Interviewer: The target is an HTH domain protein from Archaea: MRTVRDDDGTRYLLLKESTESSLVRDPETGEQQHLPNADLEPVDGESPLATAAEGVPDAARQVITAAHDERALGLLVELDDRGPLSVAELLSAYDLCESDLHGLLAEFRAAGLLAEATVHGQRGYDTTETASDGLAHLRD

The starting minibinder is: SYEAEVEALVERAAARVRSEEEELALRRLRKRVRRARIKPGASEEYRDIARELIAEFEEEVFGR

The predicted pose of the binder on its target:
Amino acid sequence: MRTVRDDDGTRYLLLKESTESSLVRDPETGEQQHLPNADLEPVDGESPLATAAEGVPDAARQVITAAHDERALGLLVELDDRGPLSVAELLSAYDLCESDLHGLLAEFRAAGLLAEATVHGQRGYDTTETASDGLAHLRD
Amino acid sequence: SYEAEVEALVERAAARVRSEEEELALRRLRKRVRRARIKPGASEEYRDIARELIAEFEEEVFGR
Repeated sequence: MRTVRDDDGTRYLLLKESTESSLVRDPETGEQQHLPNADLEPVDGESPLATAAEGVPDAARQVITAAHDERALGLLVELDDRGPLSVAELLSAYDLCESDLHGLLAEFRAAGLLAEATVHGQRGYDTTETASDGLAHLRD
Repeated sequence: SYEAEVEALVERAAARVRSEEEELALRRLRKRVRRARIKPGASEEYRDIARELIAEFEEEVFGR
């Protein structure tokens, strides 16, 4: 099984190759179709597992890969629901030491899931649209 | 479109915001409205949910 792309750059999983056409699966919809071999190109260096993971909405995939445990995920959920919140508010509300909190915030900021905000004149954080979208896909 | 209709309603509510507390509440409203679109898309269901969220925001922030 390999990743291929069509003329528009859309990527598929190559399920079965025939003489003139090939059976492909769209990773986002799961739909299968035959496309002419002339319209398909192999995508070198892309794992078919990475292509299959594109069936998960991009924002949800980013949340899943960045939130390594329940505590990290809980922080994202709380900031999405209650944010923006200051660092002081986060420290006072949750049982996290300062170094653990700053580590989580830095990791999520680097992943594009949190952005800095000013809350009552203090440094705080809020979820980005990516994080909010990702959580919306996961929580319902 | 429903998305344009919802955006116009949010912006009309946003125009009434004056204080920092109201701005923070508006920021939370924008997140809730954006989240409400994810599953139904830009549909009549989305518009109806967003209108309820906006009405809730206005009552809590301006109707006290």

Every structure here is modelled and every effect on binding predicted, not measured.

The binder's Glu21, in helix 2, hydrogen-bonds to and rests against target His120. Tell me what aspartate in its place does to affinity.

Designer: Leaves it about unchanged, by prediction, so the parent sequence stays. The shorter acid gives up the packing but keeps the hydrogen bond, which may be what matters.

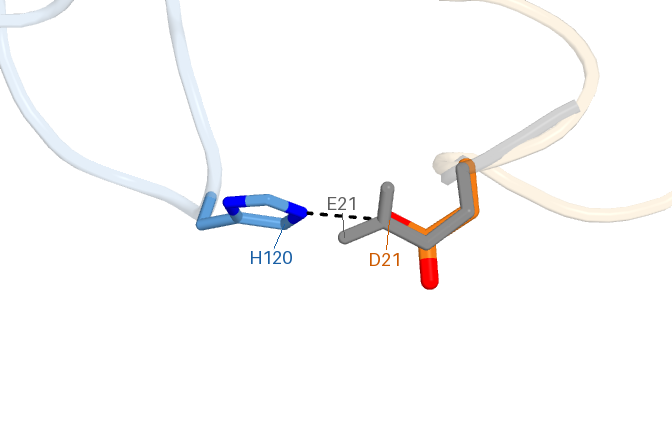
Aspartate (orange) in place of binder Glu21 (gray), with target His120 in blue. In every panel, a dashed line is a polar contact in that particular model; the text follows the consensus of the predictions, so the two can differ.

Interviewer: Binder Lys31 hydrogen-bonds to the target backbone at Leu79, Asp80 and Gly83, and lies against Asp126 in a salt bridge. Claim: asparagine in its place makes a better binder. Agree or disagree?

Designer: Disagree; it is predicted to bind worse. Its placement is uncertain, but short, neutral asparagine probably cannot span those partners or complement the acid.

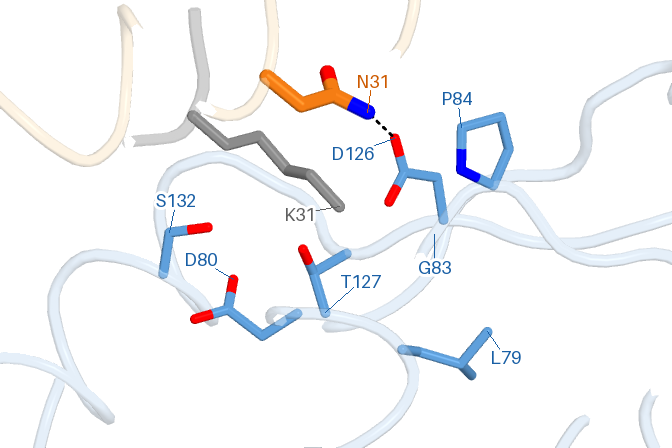
Asparagine in place of binder Lys31, with target Leu79, Asp80, Gly83 and Asp126.

Interviewer: Binder Arg27 leans on target Pro84 and Asp126, forming a salt bridge with the latter. Would glycine in its place help or hurt?

Designer: Neither, really, in the prediction. Glycine's position is unsettled, but tolerating the loss of the whole side chain suggests arginine brings little net benefit.

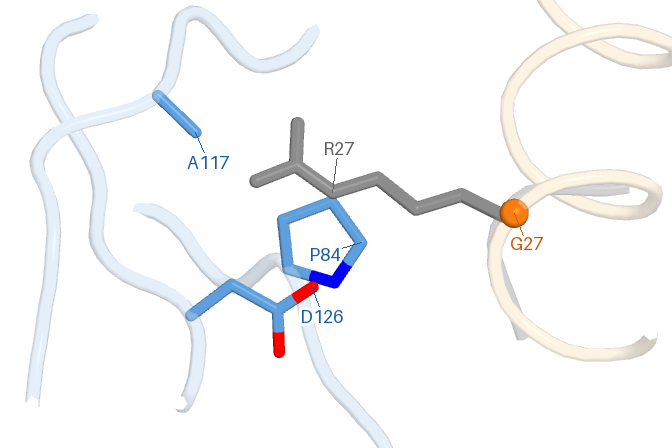
Glycine in place of binder Arg27, with target Pro84, Ala117 and Asp126.

Interviewer: Ala4, in the binder's helix 1, has no stable contact with the target. Should I prioritize glutamate in its place?

Designer: No particular reason; computed binding is about the same. Glutamate finds no lasting partner either, presumably being too far from the interface.

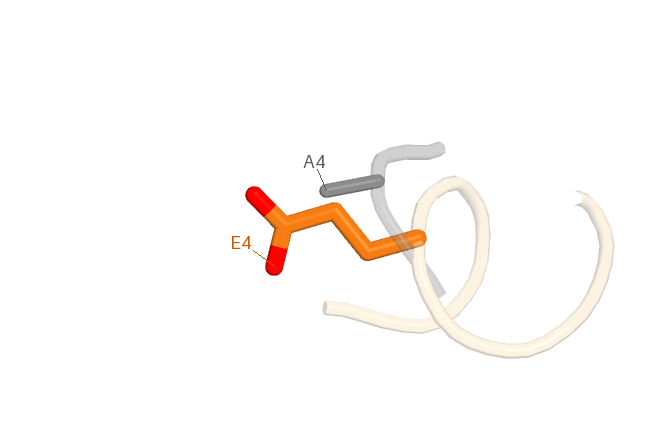
Glutamate in place of binder Ala4, with no target residue near enough to show.

Interviewer: Pro40, in the binder's helix 2, also lacks a consistent target contact. What does histidine in its place do to affinity?

Designer: Raises it, by prediction, and His40 joins the parent sequence. Histidine makes no consistent contact either, and binder Arg28 stops resting on target Gly83. The contacts don't explain the gain.

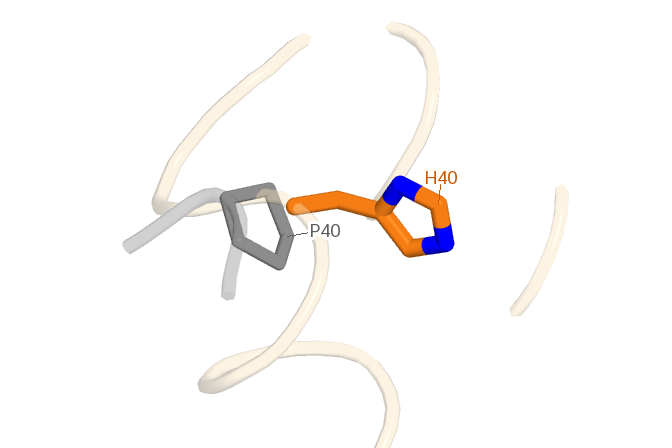
Histidine in place of binder Pro40, with no target residue near enough to show.

Interviewer: Glu45, in the binder's helix 3, has no regular partner on the target. Claim: arginine in its place improves on the parent sequence. Agree?

Designer: Disagree; predicted binding is about equal. Arginine doesn't engage the target steadily either, which is probably why reversing the charge matters little.

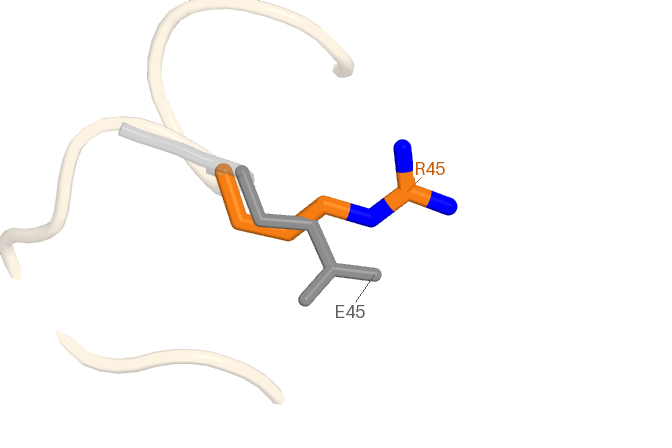
Arginine in place of binder Glu45, with no target residue near enough to show.

Interviewer: Binder Lys39 hydrogen-bonds to the target backbone at Ala136 and Arg139, and touches Asp140. Would isoleucine in its place help or hurt?

Designer: Hurt, the prediction says. Isoleucine still touches Asp140, but a hydrocarbon side chain cannot donate those hydrogen bonds, the likely cost.

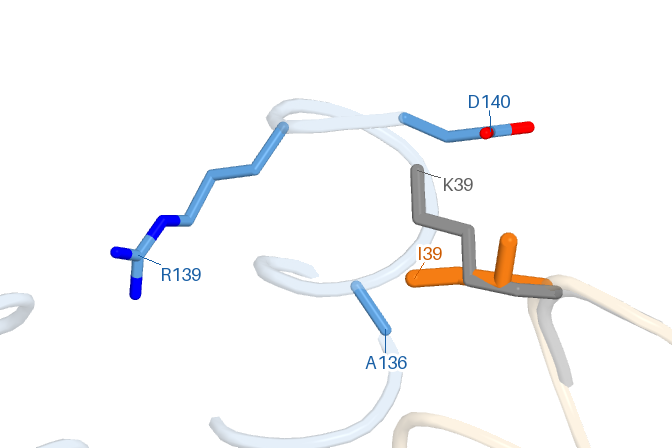
Isoleucine in place of binder Lys39, with target Ala136, Arg139 and Asp140.

Interviewer: Binder Glu20 sits against target His120 and hydrogen-bonds to its backbone. Should I prioritize glutamine in its place?

Designer: No; predicted binding falls. Glutamine only grazes target Thr118, and binder Glu21 loses its hydrogen bond to His120 too. The carboxylate may hold this end of the helix in position.

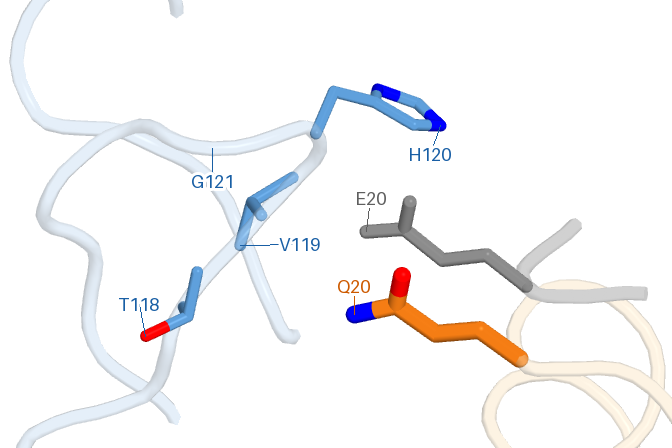
Glutamine in place of binder Glu20, with target Thr118, Val119 and His120.

Interviewer: Binder Arg27 still lies against target Pro84 and pairs with Asp126. Tell me what isoleucine in its place does to affinity.

Designer: Raises it in the model, so Ile27 is carried forward alongside His40. The salt bridge goes and the Pro84 contact stays. A compact, branched hydrocarbon plausibly suits the nonpolar proline ring better than flexible arginine does.

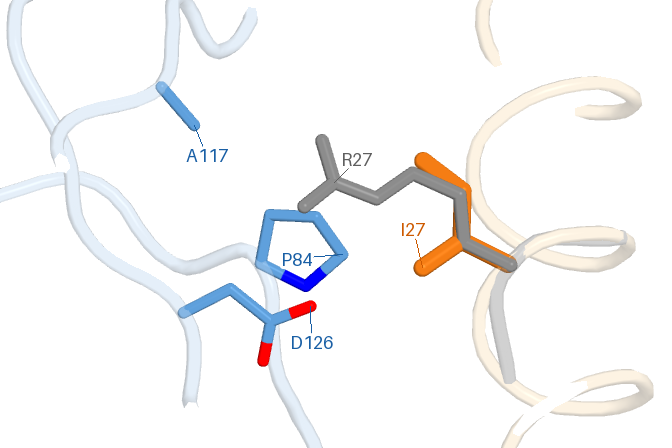
Isoleucine in place of binder Arg27, with target Pro84, Ala117 and Asp126.

Interviewer: Binder Arg35 forms salt bridges with target Asp80 and Asp81 and touches Ala136, but sits near the target's positive Arg139. Claim: tyrosine in its place binds better. Agree or disagree?

Designer: Disagree; it is expected to bind worse. Tyrosine keeps the Ala136 contact and hydrogen-bonds to the target backbone at Arg139 and Asp140. That apparently fails to offset losing both salt bridges and binder Ile38's contact with target His137.

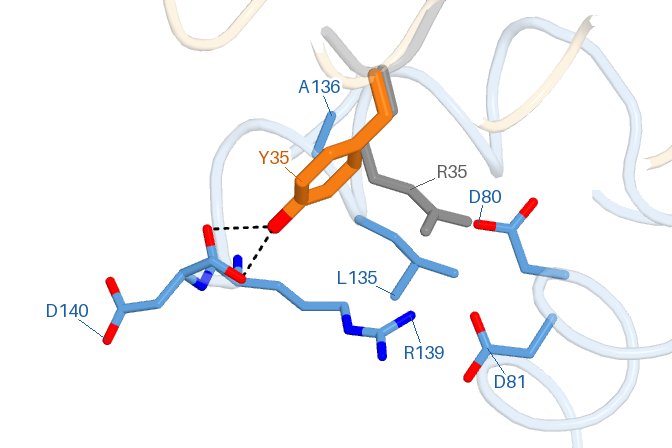
Tyrosine in place of binder Arg35, with target Asp80, Asp81, Ala136, Arg139 and Asp140.

Interviewer: Binder Ile27 rests on target Pro84. Would serine in its place help or hurt?

Designer: Hurt, and by a large predicted margin. Serine hydrogen-bonds to target Asp126 but gives up Pro84. Nonpolar contact seems worth more here than a polar link to that acid.

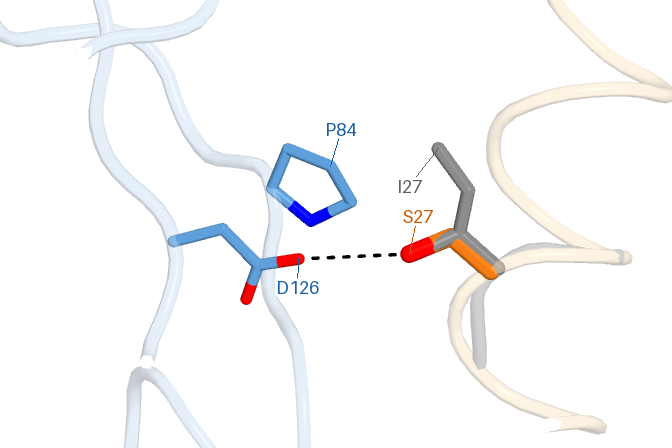
Serine in place of binder Ile27, with target Pro84 and Asp126.

Interviewer: Binder Glu21 hydrogen-bonds to target His120. Should I prioritize isoleucine in its place?

Designer: No; predicted binding falls sharply. Isoleucine has no stable contact, and binder Glu20 stops lying against His120, although binder Arg28 gains a hydrogen bond to the backbone of target Gly83. Since aspartate is tolerated, the hydrogen bond to His120 looks important.

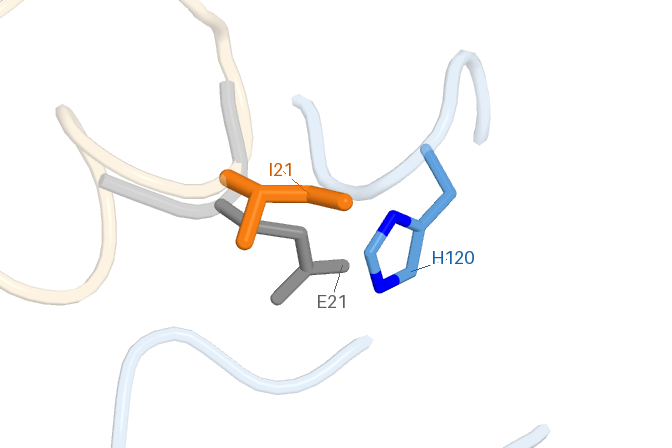
Isoleucine in place of binder Glu21, with target His120.

Interviewer: What does phenylalanine in place of binder Ile27, which contacts target Pro84, do to affinity?

Designer: Lowers it greatly, by prediction. The ring cannot be placed reliably, so the cause is uncertain. It may be too bulky, which would mean shape matters as well as hydrophobicity.

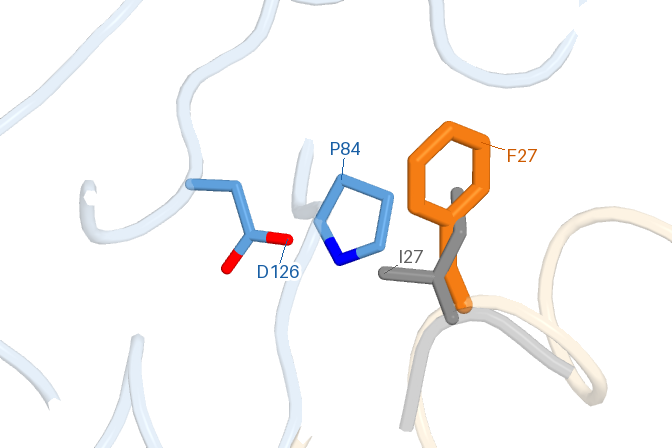
Phenylalanine in place of binder Ile27, with target Pro84 and Asp126.

Interviewer: Binder Lys31 bonds to the target backbone at Leu79, Asp80 and Gly83 and pairs with Asp126. Claim: arginine in its place beats the parent sequence. Agree?

Designer: Disagree; modelled binding is about equal, so lysine stays. Arginine keeps the Asp126 bridge and the Asp80 backbone bond, adds a salt bridge to Asp80, and lies against it and target Ser132. These gains may balance the lost backbone bonds.

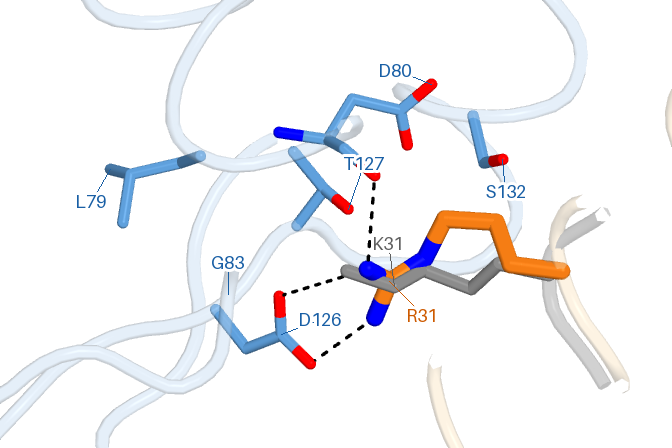
Arginine in place of binder Lys31, with target Leu79, Asp80, Gly83, Asp126 and Ser132.

Interviewer: Binder Lys39 reaches the backbone of target Ala136 and Arg139 and rests on Asp140. Would arginine in its place help or hurt?

Designer: Hurt, according to the model. Arginine only brushes those residues. The charge is the same, so lysine's small amino tip probably fits where a broad guanidinium group does not.

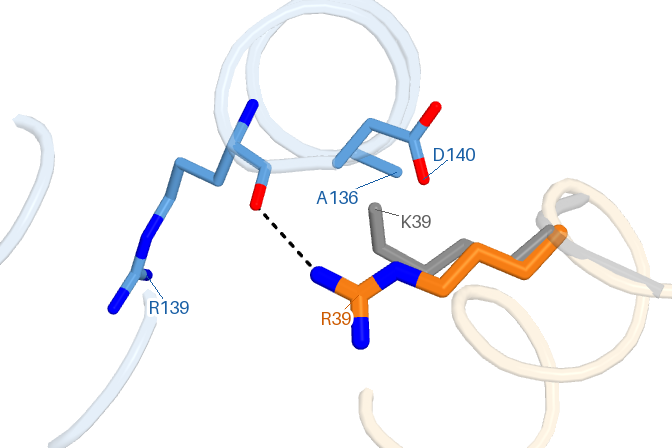
Arginine in place of binder Lys39, with target Ala136, Arg139 and Asp140.

Interviewer: Binder Leu24 sits against target Pro84. Should I prioritize phenylalanine in its place?

Designer: Yes; predicted binding rises, and Phe24 enters the parent sequence. The ring spans target Pro84 and Val119, likely burying more nonpolar surface. Binder Arg28 gains a hydrogen bond to target Gly83's backbone, while binder Lys31 trades its own bond there for one to target Thr127 and settles against Asp80.

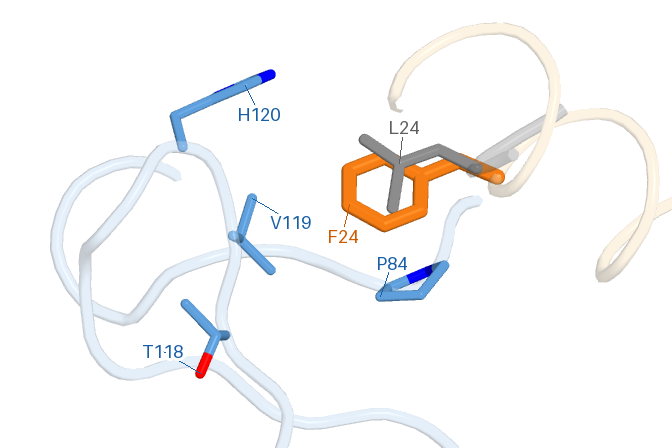
Phenylalanine in place of binder Leu24, with target Pro84, Thr118, Val119 and His120.

Interviewer: Binder Ile38 nestles against Asp133, Ala136 and His137 on a target helix. Tell me what methionine in its place does to affinity.

Designer: Lowers it, by prediction. Methionine touches the same residues, and binder Arg34 gains contact with target Glu129. However, binder Arg35 loses contact with Ala136, and binder Lys39 loses both bonds to the target backbone. The longer side chain may displace its neighbours.

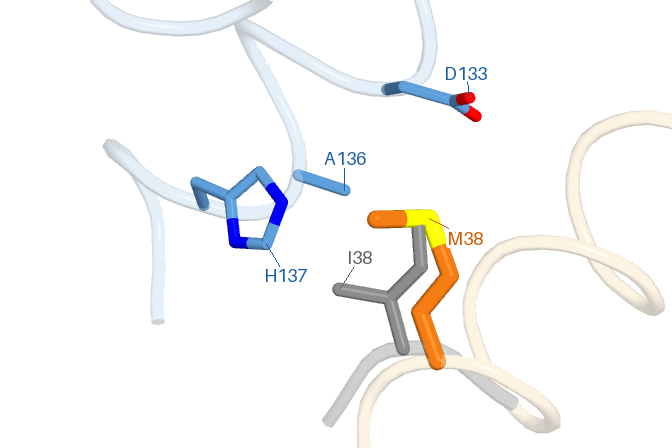
Methionine in place of binder Ile38, with target Asp133, Ala136 and His137.

Interviewer: Which variant comes out best overall?

Designer: The one with three substitutions: phenylalanine in place of Leu24, isoleucine in place of Arg27 and histidine in place of Pro40. It is predicted to bind far better than the starting design, with a confidently modelled interface. Its sequence is: SYEAEVEALVERAAARVRSEEEEFALIRLRKRVRRARIKHGASEEYRDIARELIAEFEEEVFGR

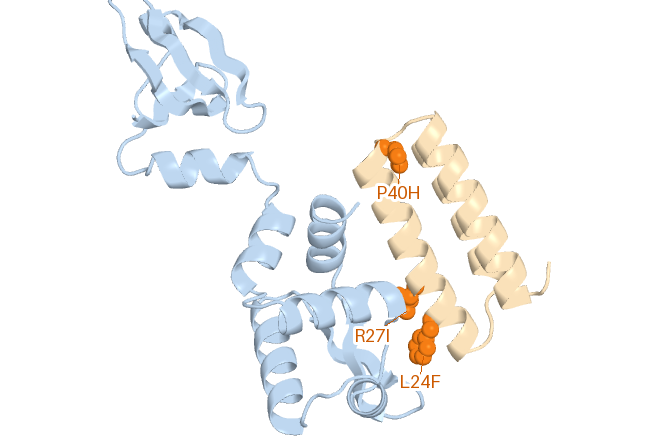
The whole final complex, with the target pale blue, the binder pale orange and the side chains that differ from the start as orange spheres.

Interviewer: What does this target want from a binder?

Designer: The predictions favor an interface carried by the binder's helix 2, with nonpolar contacts between polar anchors. At one end, they favor glutamate at 20 and either acid at 21, both hydrogen-bonding to target His120. Next come an aromatic ring at 24, covering target Pro84 and Val119, and a compact, branched hydrophobe at 27, also against Pro84.

Further along, they favor a long, positive side chain at 31 for target Asp126 and the nearby backbone, and arginine over tyrosine at 35, although its earlier salt bridges are absent from the final model. Isoleucine at 38 and lysine at 39 engage the region around target Ala136. Histidine at 40 is favored over proline without an evident contact to explain it.

In the binder, the predictions argue against glutamine at 20, isoleucine at 21, serine or phenylalanine at 27, asparagine at 31 and isoleucine at 39. Even the conservative substitutions of methionine at 38 and arginine at 39 are expected to weaken binding, so shape appears to count there along with chemistry.